The target is HPr from an unclassified Lachnospiraceae bacterium, a small phosphocarrier protein of the kind used in bacterial sugar uptake.

Its sequence is: MRQFDFNITSEIGMHARPAAGVAREAERYKSKISITHDDITLNGKSIIGLVALKARFGDDLTITIDGPDEDEAEKGMRKALKENLG

The starting binder is a nanobody: EVQLLESGGGLVQPGGSLRLSCAASGRSVSDFFMGWFRQAPGKGREFVATIFDSPDNTYYGDSVKGRFTISRDNSKNTAYLQMNSLRAEDTAVYYCAAYDPRNADSSNGDEFQYWGQGTQVTVSS

Predicted starting complex, target first:
Amino acid sequence: MRQFDFNITSEIGMHARPAAGVAREAERYKSKISITHDDITLNGKSIIGLVALKARFGDDLTITIDGPDEDEAEKGMRKALKENLG
Amino acid sequence: EVQLLESGGGLVQPGGSLRLSCAASGRSVSDFFMGWFRQAPGKGREFVATIFDSPDNTYYGDSVKGRFTISRDNSKNTAYLQMNSLRAEDTAVYYCAAYDPRNADSSNGDEFQYWGQGTQVTVSS
């Protein structure tokens, strides 16, 4: 299991387009990927769930990855989060 | 409780347009993320479009992007799907769905909770 934090520096926050970018990267991996904001944990592969987190500029996310490809998934997710929410 | 009723389906020629309506009752459409899905005969249900918490916060399936527009009118408690440049492959039963973001949880965060019965769209020469 891998776990790391990410601070949102995008002014629009977790809107549909950045959520789609994050979810598409998450879908590449077999590992379970979860994203937590304010004690609400939702499926990181779900655009709808990601938007439902209501995460905004300056908010912290916790990403939890658990599965057979979790090392590759962590690298990919860190990059996708920076590209879409950074 | 929450009920969704689709309308506006029908027979149309390729290149034509239709507007589907999803009338909600029980609760306001403003409480939900609203979505459209479709299912062609012998195929699984396909995501078409979602409108989130503002008119600009929308997302479309790749096969319909640029041709379809999702919207809503809170005063009529109705969501819409404007379908332009229709093709034979758009033939399907179209379902309206609603997702309550305040009831999201970790196990079911990607599943719409309320569904309509569907309206048939047929695109044929």
């Amino acid at each position: 299991m891998r776990q790391f934090d990410f601070n949102i520096t995008s002014e629009i926050g977790m809107h549909a387009r950045p959520a789609a970018g994050v979810a598409r990267e998450a879908e590449r991996y077999k590992s379970k990927i979860s994203i937590t904001h304010d004690d609400i944990t939702l499926n990181g592969k779900s655009i709808i769930g990601l938007v439902a987190l209501k995460a905004r500029f300056g908010d912290d996310l916790t990403i939890t990855i658990d599965g057979p490809d979790e090392d590759e998934a962590e690298k990919g997710m860190r990059k996708a989060l920076k590209e879409n929410l950074g | 409780e929450v009920q969704l009723l689709e309308s506006g389906g029908g027979l149309v020629q390729p290149g034509g347009s239709l507007r589907l309506s999803c009338a909600a009752s029980g609760r306001s459409v403003s409480d939900f993320f609203m979505g459209w899905f479709r299912q062609a005969p012998g195929k699984g249900r396909e995501f078409v479009a979602t409108i989130f918490d503002s008119p600009d916060n929308t997302y479309y399936g790749d096969s319909v992007k640029g041709r379809f527009t999702i919207s809503r009118d809170n005063s009529k408690n109705t969501a819409y799907l404007q379908m332009n440049s229709l093709r034979a492959e758009d033939t399907a039963v179209y379902y309206c769905a609603a997702y309550d973001p305040r009831n999201a949880d970790s196990s079911n965060g990607d599943e719409f909770q309320y569904w309509g019965q569907g309206t048939q769209v047929t695109v044929s020469s």

Every structure and binding effect here is a computed estimate, not a measurement. Numbering runs sequentially along each chain, not by an antibody scheme. Mutations always belong to the binder, and target residues are marked as such.

The site on HPr combines a hydrophobic helical patch (A16, A20, I47, I48, G49, V51, A52), a largely polar stretch of strands (K32, S34, T41, L42, N43) and loop residues H15, S46 and K54. At the start, the binder covers the patch with F33 in CDR1, F52 and Y59 in CDR2, and Y99 and F112 in CDR3. This design is the current lead until another beats it.

What's the likely effect of F52S+D53K? Likely a large loss in binding, with no reliable pose. In CDR2, F52 lies against target A16, I48 and V51, while D53 forms a salt bridge with target K54. Serine removes the ring and lysine sets like charges together, so either could be responsible.

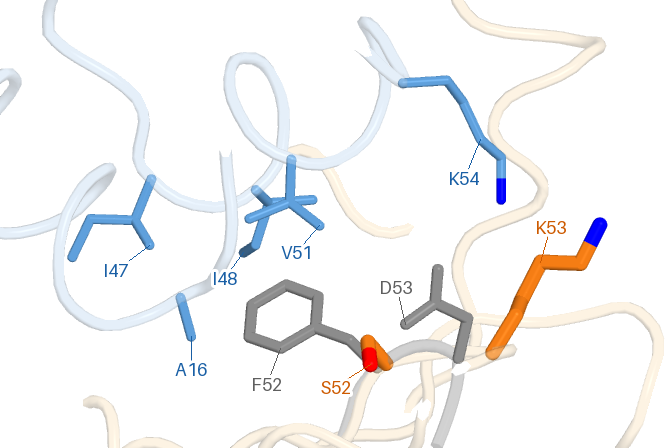
F52S+D53K near target A16, I48, V51 and K54, with old side chains gray, new ones orange and target residues blue. These views use one predicted model apiece and draw its polar contacts as dashes; the text goes by what most predictions agree on, which may be fewer bonds.

How does the F52W+D53Y variant bind compared with the current lead? It is predicted to bind far more weakly, and its placement is uncertain. Tryptophan stays aromatic but may be too bulky for the space beside target A16 and V51. Tyrosine also gives up the charge that pairs with target K54.

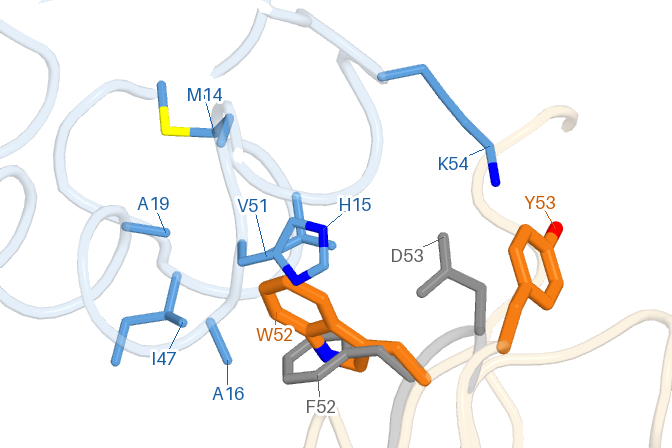
F52W+D53Y near target H15, A16, V51 and K54.

What is the expected binding outcome of S106R+G109A+F112V? Probably diminished binding. In CDR3, S106 rests on target T41, whereas arginine only grazes target I40 and L42. A109 adds just glancing contacts, V112 loses the phenylalanine's hold on target I48, and binder Y99 slips off target A52. Packing seems to be lost with little in return.

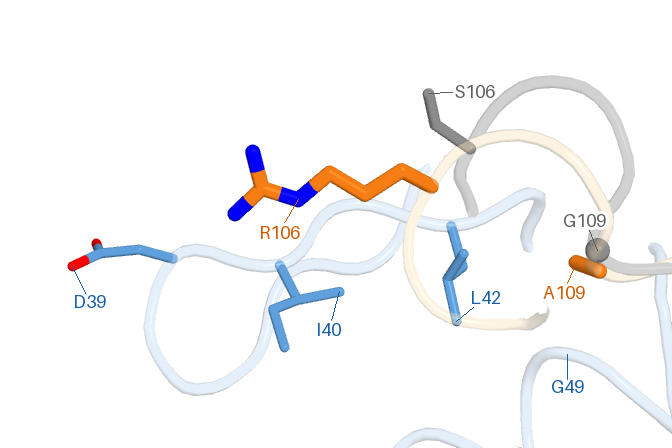
S106R and G109A near target D39, I40, L42 and G49.

What's the likely effect of F52M+Y99L+D110Y? Likely a steep loss, leaving no trustworthy pose. The rings of F52 and Y99, both touching target I48, become aliphatic chains. D110, which hydrogen-bonds to target N43 and sits against target S46, becomes a bulky ring. These changes cannot be weighed separately.

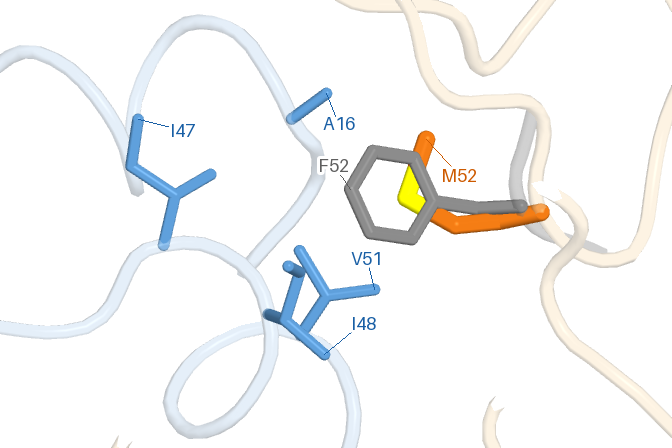
F52M near target A16, I47, I48 and V51.

How does S106E+D110E compare with the current lead? It is predicted to bind more tightly, and becomes the current lead. Where serine rests on target T41, E106 also reaches target L42, forms a salt bridge with target K32 and hydrogen-bonds to target S34. E110 stays against target S46 but loses the bond to target N43, and binder D62 loses its salt bridge with target R24. The long acid at 106 plausibly outweighs these losses, though it is not tested alone.

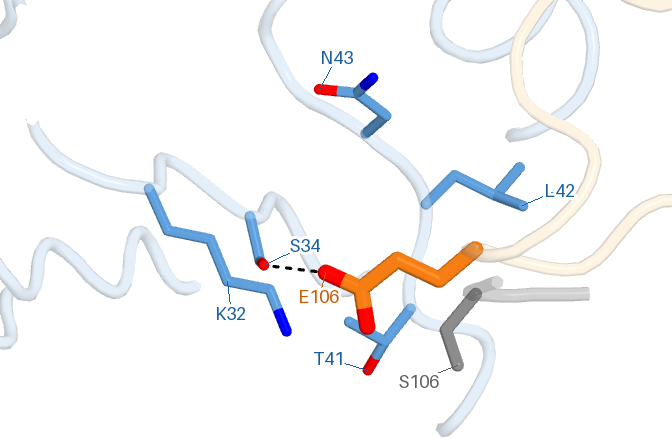
S106E near target K32, S34, T41, L42 and N43.

What is the expected outcome of F33E+S54L+F112S? Probably greatly diminished binding, with no dependable pose. F33 covers target I48, V51 and A52, and F112 also meets target I48. Charged and polar replacements should suit this greasy surface poorly. Binder S54, in CDR2, only brushes target H15, so the leucine's role is unclear.

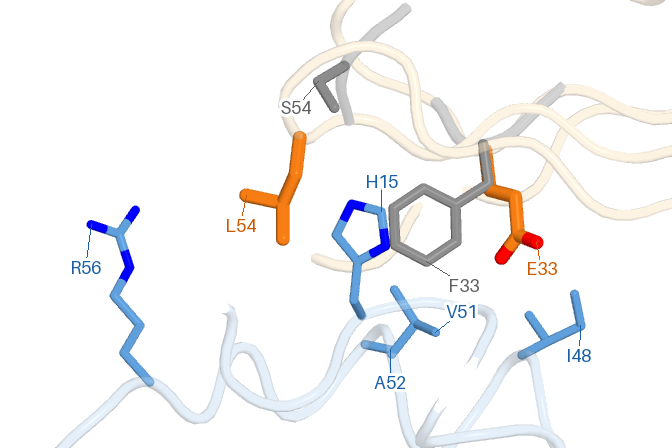
F33E+S54L near target H15, I48, V51 and A52.

What's the likely effect of D53Y+D105N? Likely a large loss. In the current lead D53 only skims target K54, and tyrosine makes no lasting contact. Position 105, in CDR3, grazes target T41 and L42 before and after. These contacts explain little, although removing acids may weaken longer-range attraction to the target's lysines.

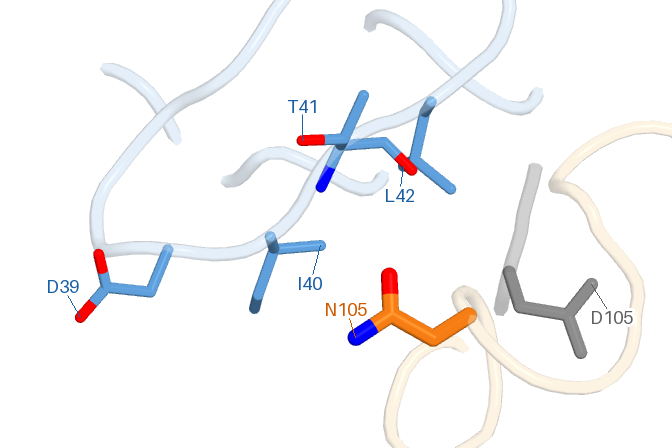
D105N near target D39, I40, T41 and L42.

How does N57L+E110Y bind relative to the current lead? Far more weakly, by prediction, and without a settled pose. N57, in CDR2, hydrogen-bonds to target H15 and the backbone of target A16, which a leucine side chain cannot do. Tyrosine again replaces an acid beside target S46, where a ring may fit badly.

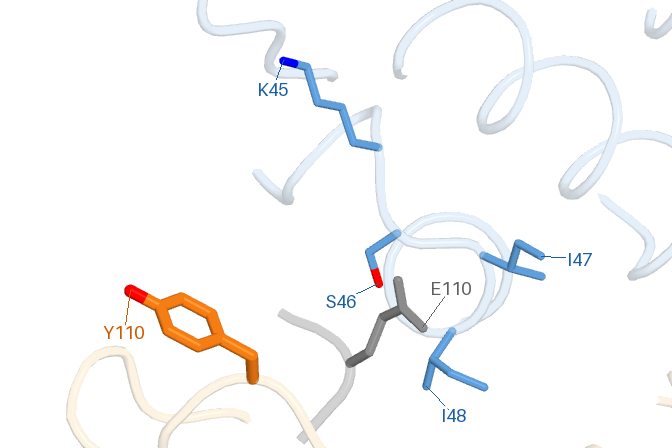
E110Y near target K45, S46, I47 and I48.

What is the expected outcome of D53Y+D105I? Probably much diminished binding. Y53 hardly touches target K54, and I105 only brushes target L42, so the added hydrophobic bulk finds little to cover. D53Y recurs in sharp losses with different partners, which casts suspicion on it without isolating it.

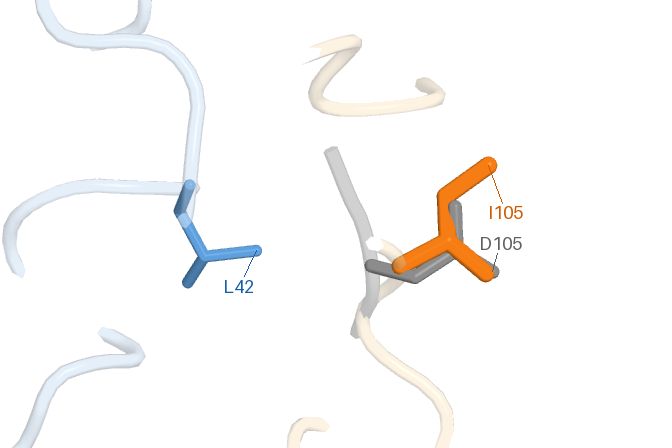
D105I near target L42.

What's the likely effect of G109L+F112L? Likely a heavy loss, with no reliable placement. G109 lies close to target S46 and G49, where a leucine may crowd the surface or strain the binder's loop. L112 remains hydrophobic but lacks the flat ring that meets target I48.

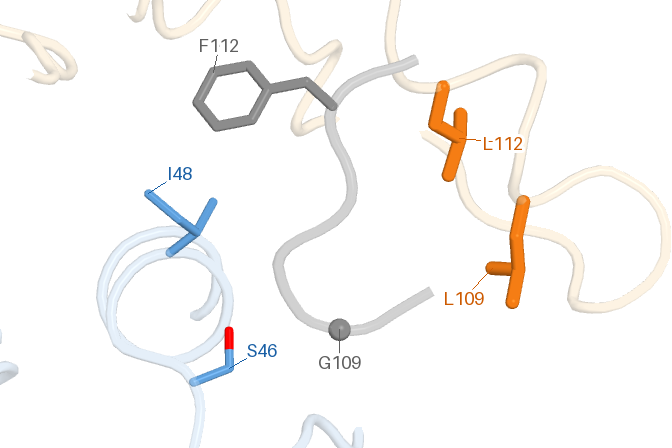
G109L+F112L near target S46 and I48.

How does T50W+F52M compare with the current lead? It is predicted to bind far more weakly, and no convincing pose emerges. T50, in CDR2, already touches target I48, so tryptophan may overfill the space. Methionine keeps position 52 greasy but may not reproduce phenylalanine's fit against target A16, I48 and V51.

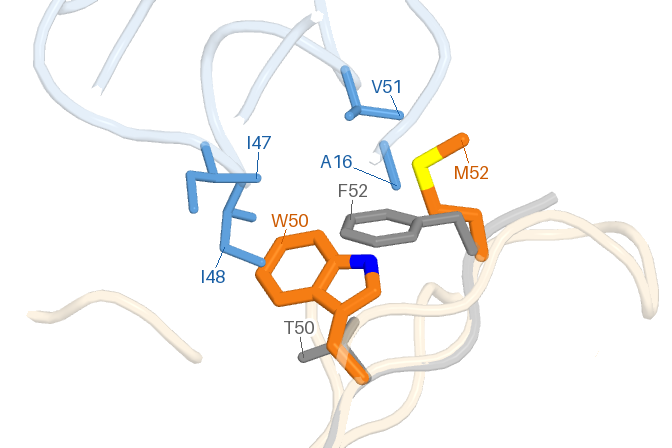
T50W+F52M near target A16, I47, I48 and V51.

What is the expected outcome of F33W+F112M? Probably severely diminished binding, with the pose in doubt. Both phenylalanines touch target I48, and F33 extends over target V51 and A52. Both replacements are hydrophobic, which suggests that shape matters here as well as greasiness.

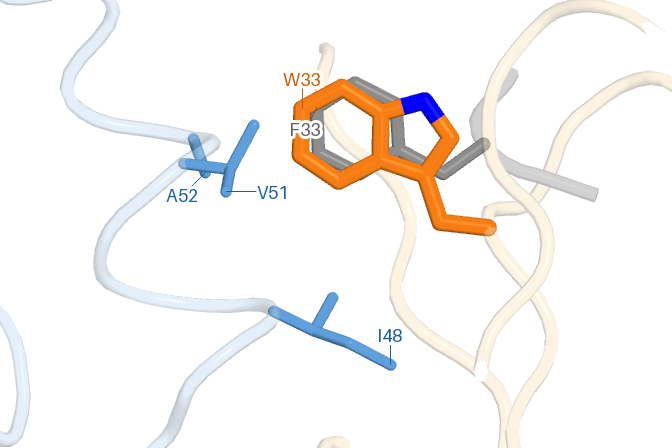
F33W near target I48, V51 and A52.

What's the likely effect of D53G+S54N+P101L? Likely a large loss, again without a dependable pose. Binder D53 and S54 make only faint contacts, but P101 in CDR3 rests on target A52 and K54. Removing a rigid proline and adding a flexible glycine may unsettle the two loops.

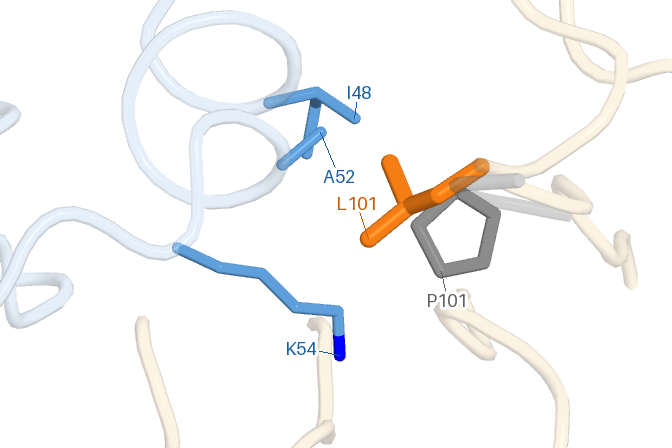
P101L near target I48, A52 and K54.

How does N57T+E106L bind compared with the current lead? It is predicted to bind much more weakly. T57 still touches target H15 and A16 but loses the hydrogen bonds. L106 makes no stable contact, giving up the links to target K32 and S34. Binder E110 gains a contact with target N43, apparently too little to compensate.

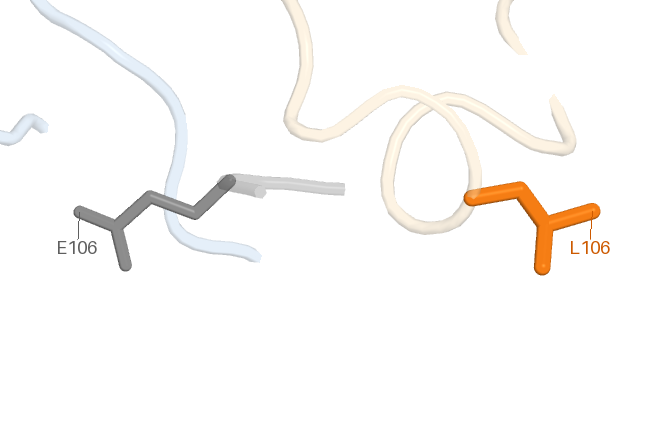
Close-up of E106L in the binder.

What is the expected outcome of N57D+D105N+E110D? Probably improved binding, and this design becomes the current lead. D57 preserves the hydrogen bonds to target H15 and the backbone of target A16, while N105 stays peripheral. The visible change is at 110, where aspartate hydrogen-bonds to target S46 and the backbone of target I47 and I48. Backbone amides at the start of a helix welcome a carboxylate, a plausible source of the gain. The presence of D105N here also points toward D53Y as the trouble in their earlier pairing.

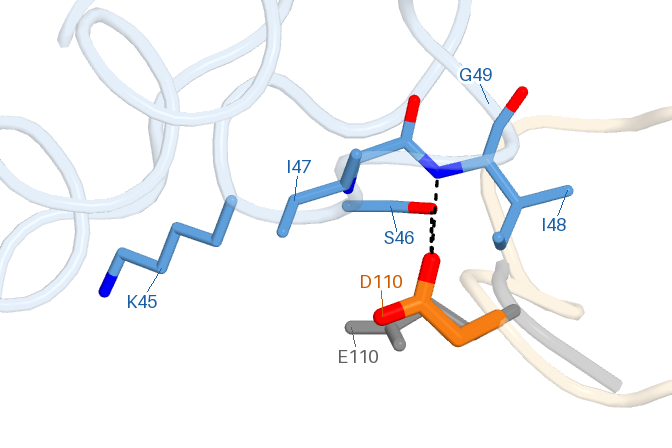
E110D near target S46, I47, I48 and G49.

What's the likely effect of D57H+Y99V? Likely a large loss. H57 keeps the bond to the backbone of target A16 but not the one to target H15, and the short V99 scarcely reaches target I48. The binder shifts: N105 and E111 gain contacts, but E106 loses its salt bridge with target K32, P101 leaves target K54 and A104 leaves target L42.

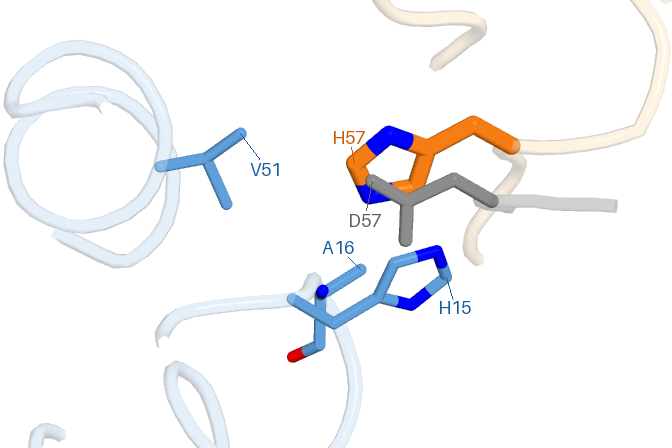
D57H near target H15, A16 and V51.

How does Y99E+E106H compare with the current lead? It is predicted to bind far more weakly. Neither new side chain holds a contact, so both the packing of 99 on target I48 and the links from 106 to target K32 and S34 disappear. Binder D110 also leaves target S46. The return of the salt bridge between binder D62 and target R24 does not appear to make up for this.

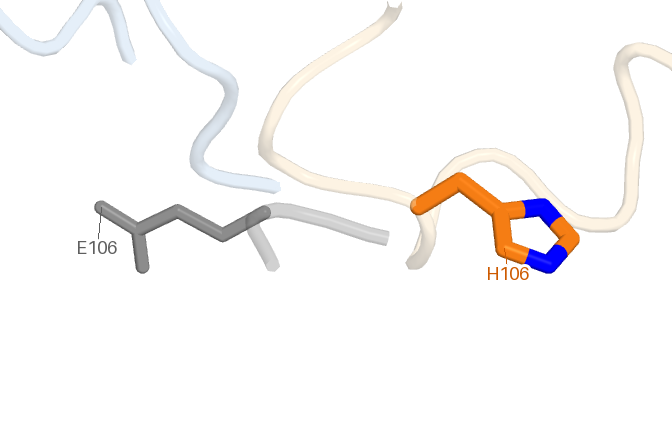
Close-up of E106H in the binder.

What is the expected outcome of Y99F+E106S? Probably diminished binding. F99 keeps its contact with target I48 and adds target A52, but S106 only grazes target T41, losing the salt bridge and hydrogen bond. Since packing at 99 survives, the missing glutamate is the likelier cause.

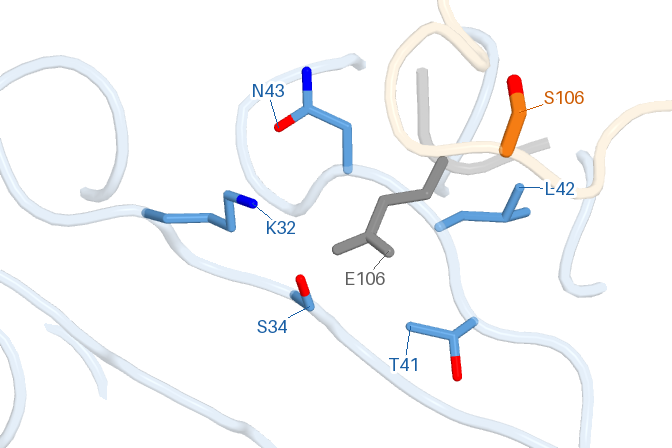
E106S near target K32, S34, T41, L42 and N43.

What's the likely effect of Y99K+D110E? Likely a gain in binding, making this the current lead. K99 still lies against target I48, presumably through its long hydrocarbon stem. E110 keeps hydrogen bonds to target S46 and the backbone of target I47 and I48, though its own backbone no longer bonds to target S46. New backbone hydrogen bonds join binder E106 to target T41 and binder G109 to target G49, while binder Y59 leaves target A20. A better-seated CDR3 may explain the gain, but neither mutation can claim it alone.

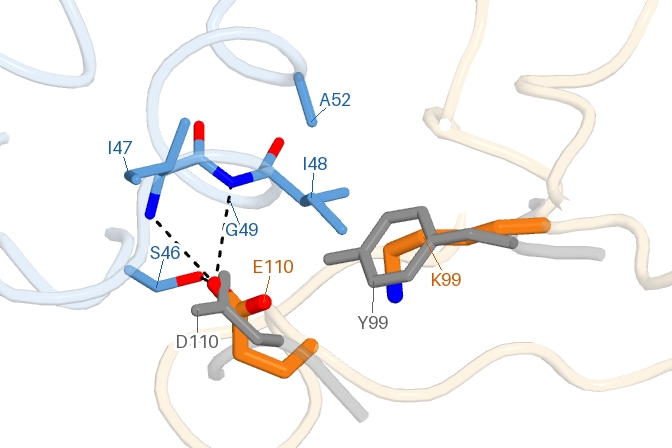
Y99K+D110E near target S46, I47, I48, G49 and A52.

That design is the best overall. It carries N57D+Y99K+D105N+S106E+D110E and is predicted to bind far better than the start, with a confidently modelled interface.

Its sequence is: EVQLLESGGGLVQPGGSLRLSCAASGRSVSDFFMGWFRQAPGKGREFVATIFDSPDDTYYGDSVKGRFTISRDNSKNTAYLQMNSLRAEDTAVYYCAAKDPRNANESNGEEFQYWGQGTQVTVSS

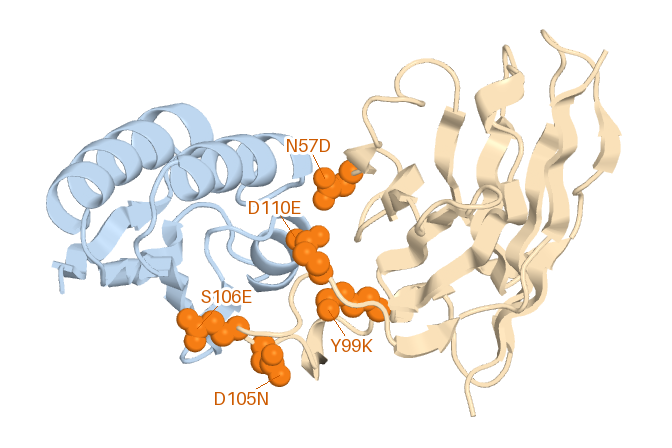
The whole final complex, with the target pale blue, the binder pale orange and side chains that differ from the start as orange spheres.

So what does HPr want from a binder? The predictions favor close hydrophobic cover around target I48, V51 and A52, supplied by binder F33, F52 and F112 and flanked by Y59 and P101. Position 99 should reach target I48, as tyrosine and lysine do.

Around that core, they favor well-placed acids: glutamate at 106 for target K32 and S34, aspartate at 53 for target K54, and aspartate or glutamate at 110 for target S46 and the adjoining backbone. Position 57 suits aspartate or asparagine, which bond to target H15 and A16, and glycine at 109 lets the loop approach target G49.

They disfavor replacing the three phenylalanines even with other hydrophobic residues, adding bulk at 50, 109 or 110, and removing the acids at 53 or 106. Because every design combines mutations, these preferences are inferences from patterns across the designs.